# Redesigning a minibinder against a Salmonella LuxR family regulator

The target, from a Salmonella enterica LuxR family transcriptional regulator: MTDLPQTNQTSRSREIRQGSLIVTVRDTDMLTPLELEMVCYLLQGFSLSQIACLRHRSIKTVSIQKQQACRKLGCASTATLLLALLDNGIVTLRRAGDGNRA

The starting design, an 85-residue minibinder: GVHLDVEFESESLISLYVLDEDGESYSFPVYLDEDTTRDEMFRMMFKPIKRLFRKKGLNPYNVEIDGGSEELREEVKREFKRYLQ

Here is the predicted structure of the unmutated complex.
Amino acid sequence: MTDLPQTNQTSRSREIRQGSLIVTVRDTDMLTPLELEMVCYLLQGFSLSQIACLRHRSIKTVSIQKQQACRKLGCASTATLLLALLDNGIVTLRRAGDGNRA
Amino acid sequence: GVHLDVEFESESLISLYVLDEDGESYSFPVYLDEDTTRDEMFRMMFKPIKRLFRKKGLNPYNVEIDGGSEELREEVKREFKRYLQ
């Protein structure tokens, strides 16, 4: 399913759709560009092996990058990643149809 | 050994990632400007890495390098050895 109109076309943010939720990810000084890209893959549910394949890096390298992103966000695991992103203001959520047509 | 990942984020930023033998990871940003020579770049990269290795008792001569081309990885390895002397 192509959703180019719904995804990252702005210089300031990216959108990810998950069911009825629209997840907006903003640029931040807390993470490097590679770390923010890592976070976006993780929010979309990619495994570390899938990310390693996409980036042409070892799984060890991707694991290190994930560990560092999580540490900078103050989260212990991928399971709490979304909560940390919300708390830091990097991510906002809205429900499709909650006053938003775009 | 110790794993070192060198990532060129942009023309002005290198991100270094280190994984020690105990599974603990570290990151170090290196900010470059237009005037930074290649020799200066390597010194800026290796100073925090050497400090970490000393603090944690890590063996700087047992390092795997990832990131970039094979040519770059060999250059980084060569320059790190020179820096340790």

The site was largely helical. One target stretch supplied T32, P33, L34 and E35; another ran from R55 to K72 and included R57, S58, K60, T61, I64, Q65, Q67, Q68 and R71. The binder met this mostly polar surface with four strands: H3, D5, E7 and E9 on the first, Y17 and L19 on the second, E24, S25 and S27 on the third, and D66 on the fourth.

All structures and binding effects here were computed, not measured. Each round changed binder residues in the baseline, the best design up to that point.

## 1. D5N and L19Q

If D5N and L19Q were made, binding would probably improve. On strand 1, N5 shed the aspartate's charge but still lay against target T61 and hydrogen-bonded to Q65. On strand 2, L19 had touched target K60 and I64, whereas Q19 touched only I64. Neutral amides may suit this partly polar patch, though no new contact explained the gain. Both changes entered the baseline.

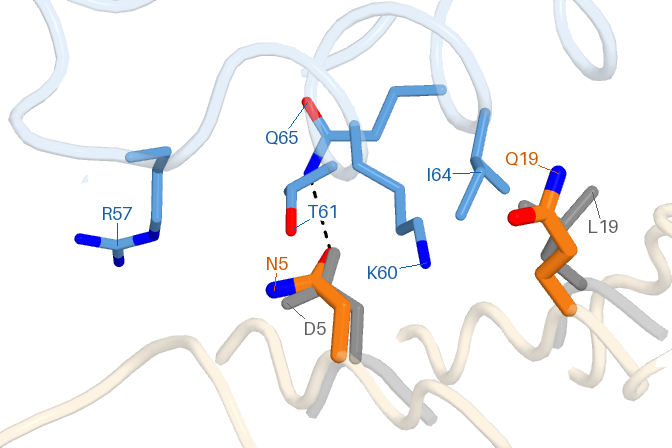
D5N and L19Q, with old side chains gray, new ones orange, and target R57, K60, T61, I64 and Q65 blue. Only one of the repeated predictions is pictured each time, with dashes for its possible hydrogen bonds; some don't hold up in repeat predictions, and the text doesn't count them.

## 2. E9L and L13A

Relative to the baseline, E9L with L13A seemed to strongly disfavor complex formation, and no reliable pose emerged. E9 had hydrogen-bonded to target T32 and the L34 backbone, which a leucine side chain cannot do. L13, on strand 2, had rested on T32, and alanine has less reach. Either loss could have mattered; both changes were dropped.

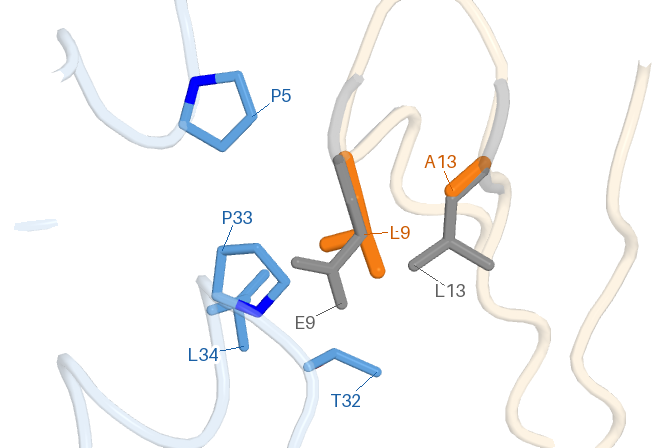
E9L and L13A laid onto the earlier pose, near target T32, P33 and L34.

## 3. F8M, L13F and S27T

For F8M, L13F and S27T, the predicted call was much worse, with no convincing placement on the target. F8 had no stable target contact, L13 had touched target T32, and S27 had engaged target Q68 through both backbone and side chain. Threonine retains the hydroxyl, but its extra methyl might crowd that arrangement. The phenylalanine was another suspect, and the baseline stood.

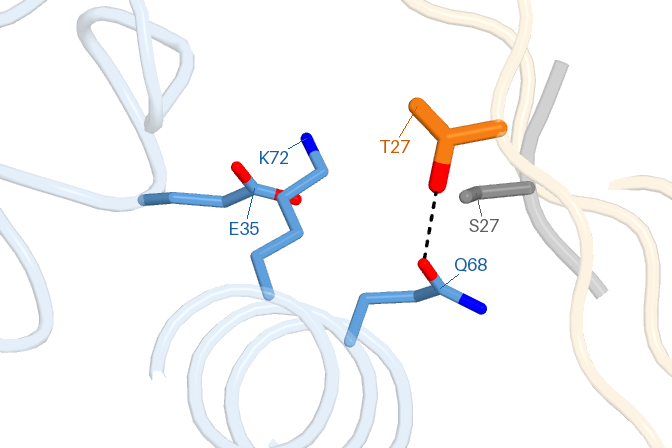
S27T beside target E35, Q68 and K72.

## 4. Y17L, Q19K, Y26F and S27K

The takeaway for Y17L, Q19K, Y26F and S27K was that predicted binding deteriorated sharply. No dependable pose remained. Y17 had spanned target E35, I64, Q65 and Q68, hydrogen-bonding to E35; leucine offers neither ring nor hydroxyl. The lysines replaced Q19 by target I64 and S27 by Q68, adding charge near an already basic helix. Y26 had only grazed Q68. Blame could not be divided, and nothing was kept.

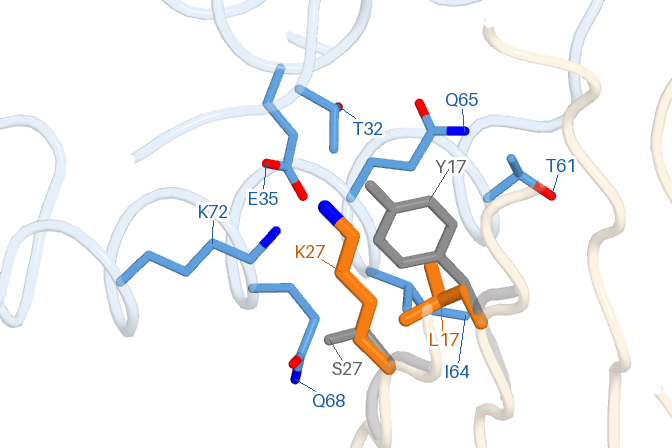
Y17L and S27K laid onto the earlier pose, with target E35, I64, Q65 and Q68 among their neighbors.

## 5. E9N and S25D

As a variant of the baseline, E9N with S25D was a far weaker predicted binder, lacking a credible pose. Asparagine is polar, but may be too short to reproduce E9's bonds to target T32 and L34. S25 had hydrogen-bonded to target Q67 and Q68, and through its backbone to R71. Aspartate might look attractive near an arginine, yet this pair failed and was discarded.

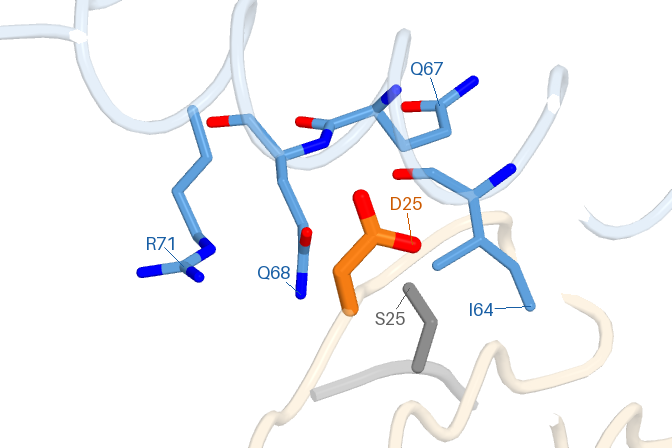
S25D beside target I64, Q67, Q68 and R71.

## 6. E11K, S25T and L84M

With E11K, S25T and L84M, binding would probably be stronger. T25 gave up the serine's bond to target Q67, but retained those to Q68 and R71, added a backbone bond to Q68 and nestled against I64. A methyl meeting that isoleucine is a plausible explanation, though it was not isolated. Loop position 11 and helix position 84 had no lasting target contact before or after. All three were carried forward.

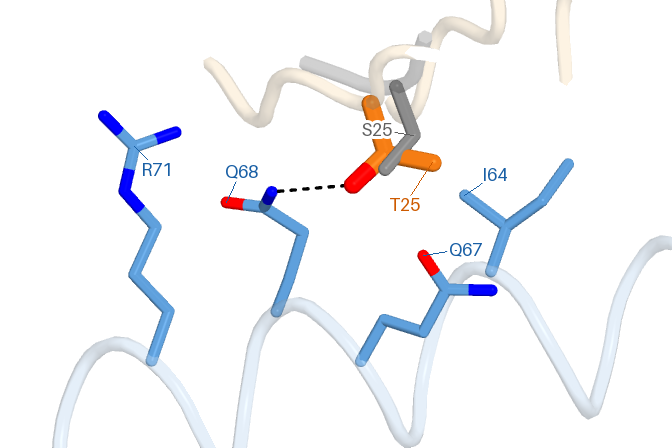
S25T beside target I64, Q67, Q68 and R71.

## 7. E9A and G67P

Compared with the baseline, E9A with G67P appeared to weigh heavily against complex formation, leaving the pose unresolved. Alanine removed the carboxylate that had bonded to target T32 and L34. Binder G67 had merely brushed target R57, but proline could distort strand 4. With these explanations confounded, the baseline stayed.

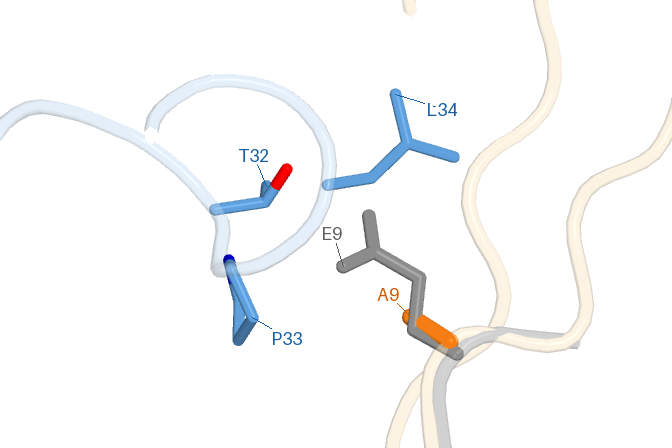
E9A laid onto the earlier pose, by target T32, P33 and L34.

## 8. H3W, D66W and G68E

The computed call on H3W, D66W and G68E was much worse. W3 lay across target K60, T61 and I64 but lacked the histidine's hydrogen bond to T61. W66 lost the aspartate's bonds to target S58 and T61 and gained nothing stable, while binder E68, in a loop, settled against target R57.

Binder N5 also lost its packing on target T61, and S27 its backbone bond to target Q68, suggesting that the added bulk shifted the sheet. The set was rejected.

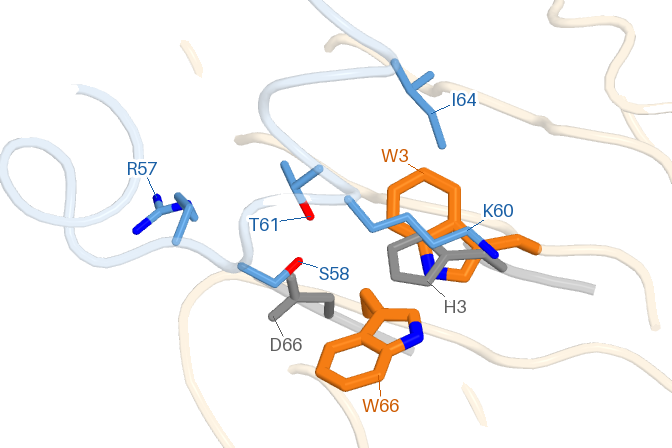
H3W and D66W near target R57, S58, K60, T61 and I64.

## 9. Q19N and S27K

For Q19N with S27K, the upshot was a steep fall in predicted binding, without a trustworthy pose. The shorter amide may have reached target I64 less well, while lysine again replaced the small hydroxyl that bonded to target Q68. S27K was shared with round 4, making it the likelier culprit, although position 19 changed both times. Neither change was retained.

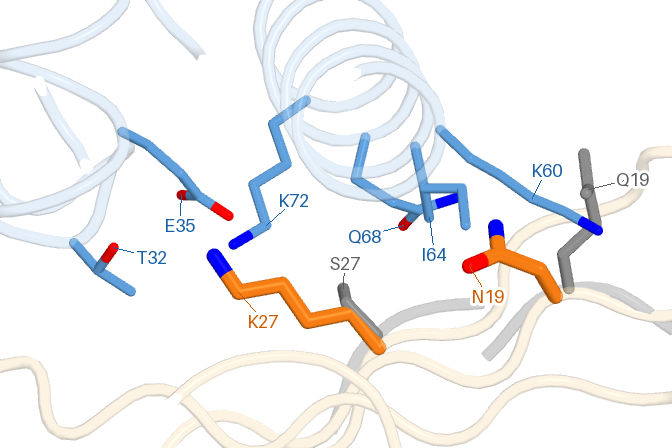
S27K and Q19N laid onto the earlier pose, near target K60, I64, Q68 and K72.

## 10. E7K and G67Y

The variant carrying E7K and G67Y was expected to bind far more weakly, and could not be placed with confidence. E7 had touched target L34, hydrogen-bonded to Q65 and formed a salt bridge with R57. Reversing its charge would plausibly repel that arginine, and tyrosine added bulk where glycine had skimmed the same residue. The baseline was unchanged.

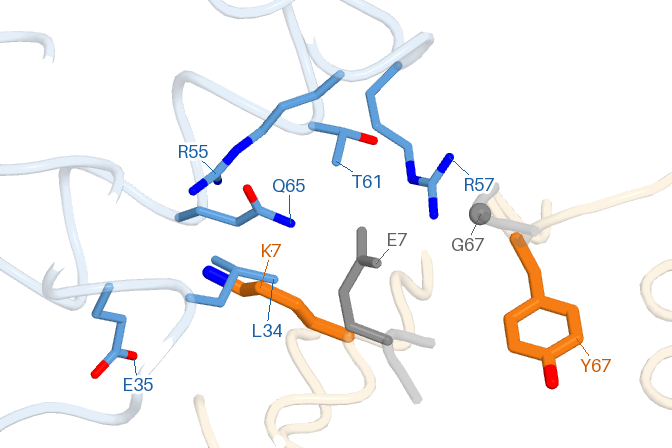
E7K and G67Y laid onto the earlier pose, near target L34, R55, R57 and Q65.

## 11. H3F and E21D

Making H3F and E21D would probably improve binding. F3 traded the histidine's hydrogen bond for packing against target T61, while still covering K60 and I64. The ring presumably suited the nonpolar parts of those side chains. Tryptophan had reached the same residues in round 8, but was larger and came with other changes.

Loop position 21 had no persistent target contact either way, and binder D66 lost its bond to target S58. The pair became part of the baseline.

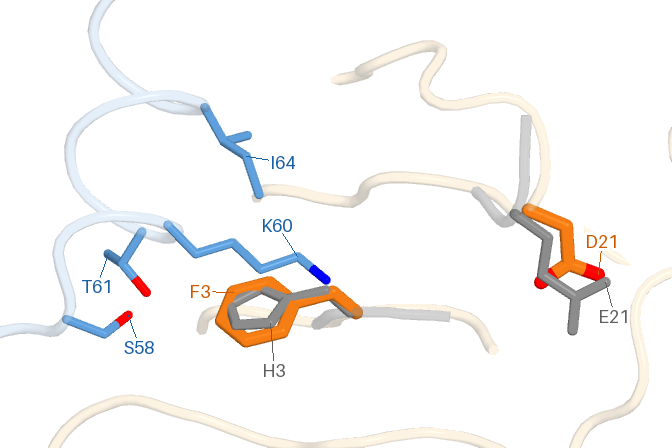
H3F and E21D, with target S58, K60, T61 and I64.

## 12. N5Q, T25H, S27Y and D66N

Against the baseline, N5Q, T25H, S27Y and D66N seemed to make complex formation much less favorable; no clear pose was found. Rings replaced both small hydroxyl residues bonded to target Q68, so crowding is a reasonable guess. The set also lengthened N5 beside target T61 and Q65 and neutralized D66, another partner of T61. None was adopted.

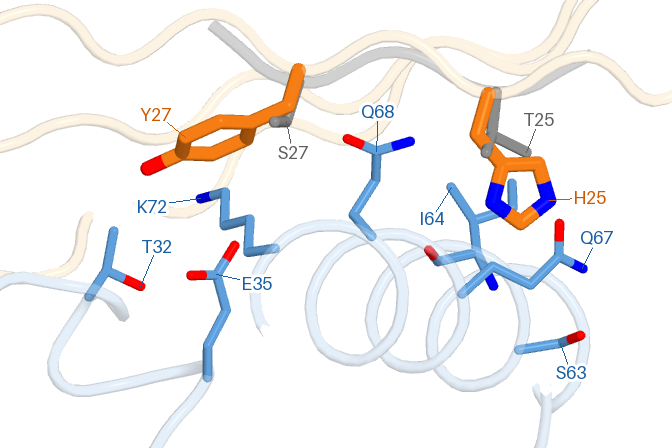
T25H and S27Y laid onto the earlier pose, around target I64, Q67, Q68 and K72.

## 13. E9Y, Y17L, S27T and G67E

On E9Y, Y17L, S27T and G67E, the predicted verdict was far worse, with no secure pose. These changes disturbed the hydrogen-bond partners of target T32 and L34 (E9), E35 (Y17) and Q68 (S27) together. Glutamate at 67, potentially complementary to target R57, did not rescue the combination, and the baseline held.

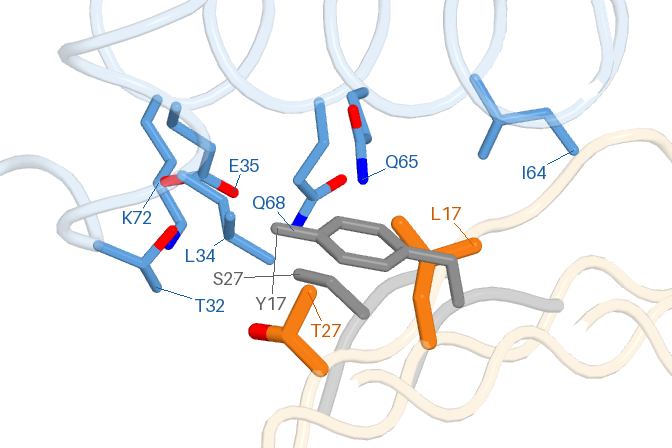
Y17L and S27T, with target E35, I64, Q65 and Q68 among the surrounding residues.

## 14. V18L and E24M

The takeaway for V18L and E24M was that predicted binding held about steady. Position 18, on strand 2, only grazed target I64 with either side chain. M24 abandoned the salt bridge to target R71 without a lasting replacement, suggesting that this ion pair contributed little. With no clear gain, the baseline kept V18 and E24.

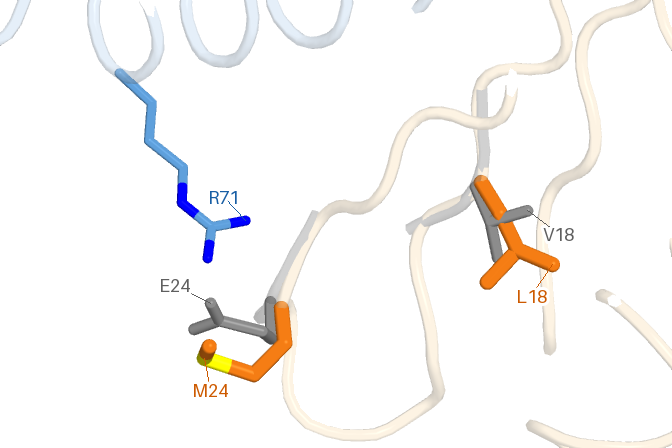
V18L and E24M, with target R71.

## 15. I14V, G67A, F80Y and Y83R

With I14V, G67A, F80Y and Y83R, the design was a stronger predicted binder than the baseline. A67 lost the glycine's faint touch on target R57, and neither position 14 on strand 2 nor positions 80 and 83 on helix 2 contacted the target consistently. Contacts did not explain the gain; a steadier binder fold is one possibility. All four were kept.

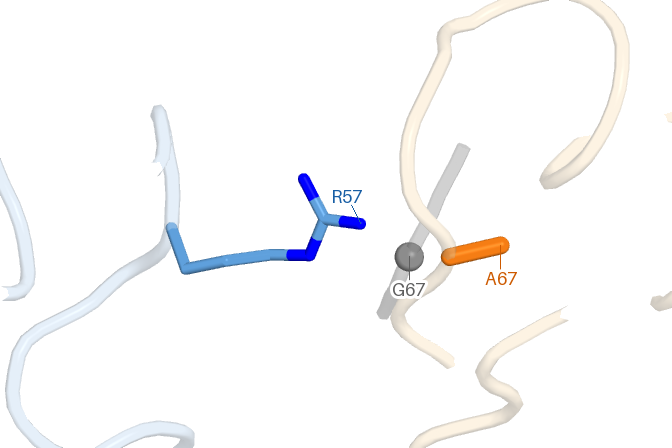
G67A near target R57.

## 16. D35S, A67T and R73K

If D35S, A67T and R73K were made, binding would probably be about the same. T67 regained only a marginal touch on target R57. Binder positions 35, in a loop, and 73, on helix 2, remained without stable target contacts, consistent with the flat result. These changes were not carried forward.

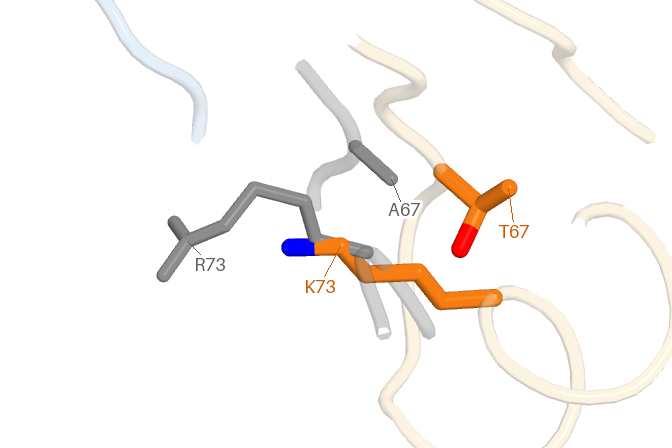
A67T and R73K, with no target residue close enough to be drawn.

## The best design and what the target wants

The best design came from round 15: GVFLNVEFESKSLVSLYVQDDDGETYSFPVYLDEDTTRDEMFRMMFKPIKRLFRKKGLNPYNVEIDAGSEELREEVKREYKRRMQ

It carried D5N, E11K, I14V, L19Q, E21D, S25T, G67A, F80Y, Y83R, L84M and H3F. Its modelled interface was confident, and its predicted binding far better than the start's.

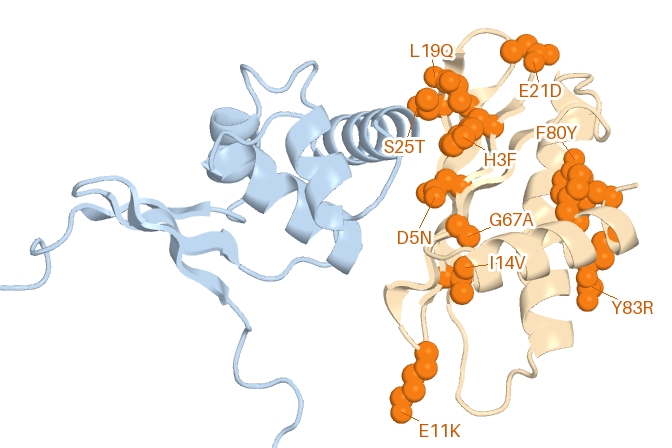
The final complex, with the target pale blue, the binder pale orange and side chains differing from the start as orange spheres.

The predictions favored a sheet that preserved its polar contacts. That meant glutamate at binder position 9 for target T32 and the L34 backbone, glutamate at 7 for R57 and Q65, tyrosine at 17 across E35, I64, Q65 and Q68, and serine at 27 for Q68. Leucine at 13 by T32 and aspartate at 66 by T61 also belonged to this pattern. Every variant altering any of these fared far worse, although always with accompanying changes.

Around target T61 and I64, the predictions favored phenylalanine at binder position 3, neutral amides at 5 and 19, and threonine at 25. The salt bridge from binder E24 to target R71 appeared dispensable, and position 67 accepted glycine, alanine or threonine. The computed results argued against combinations that put positive charge opposite R57, crowded Q68 with long or aromatic side chains, or brought paired tryptophans toward T61.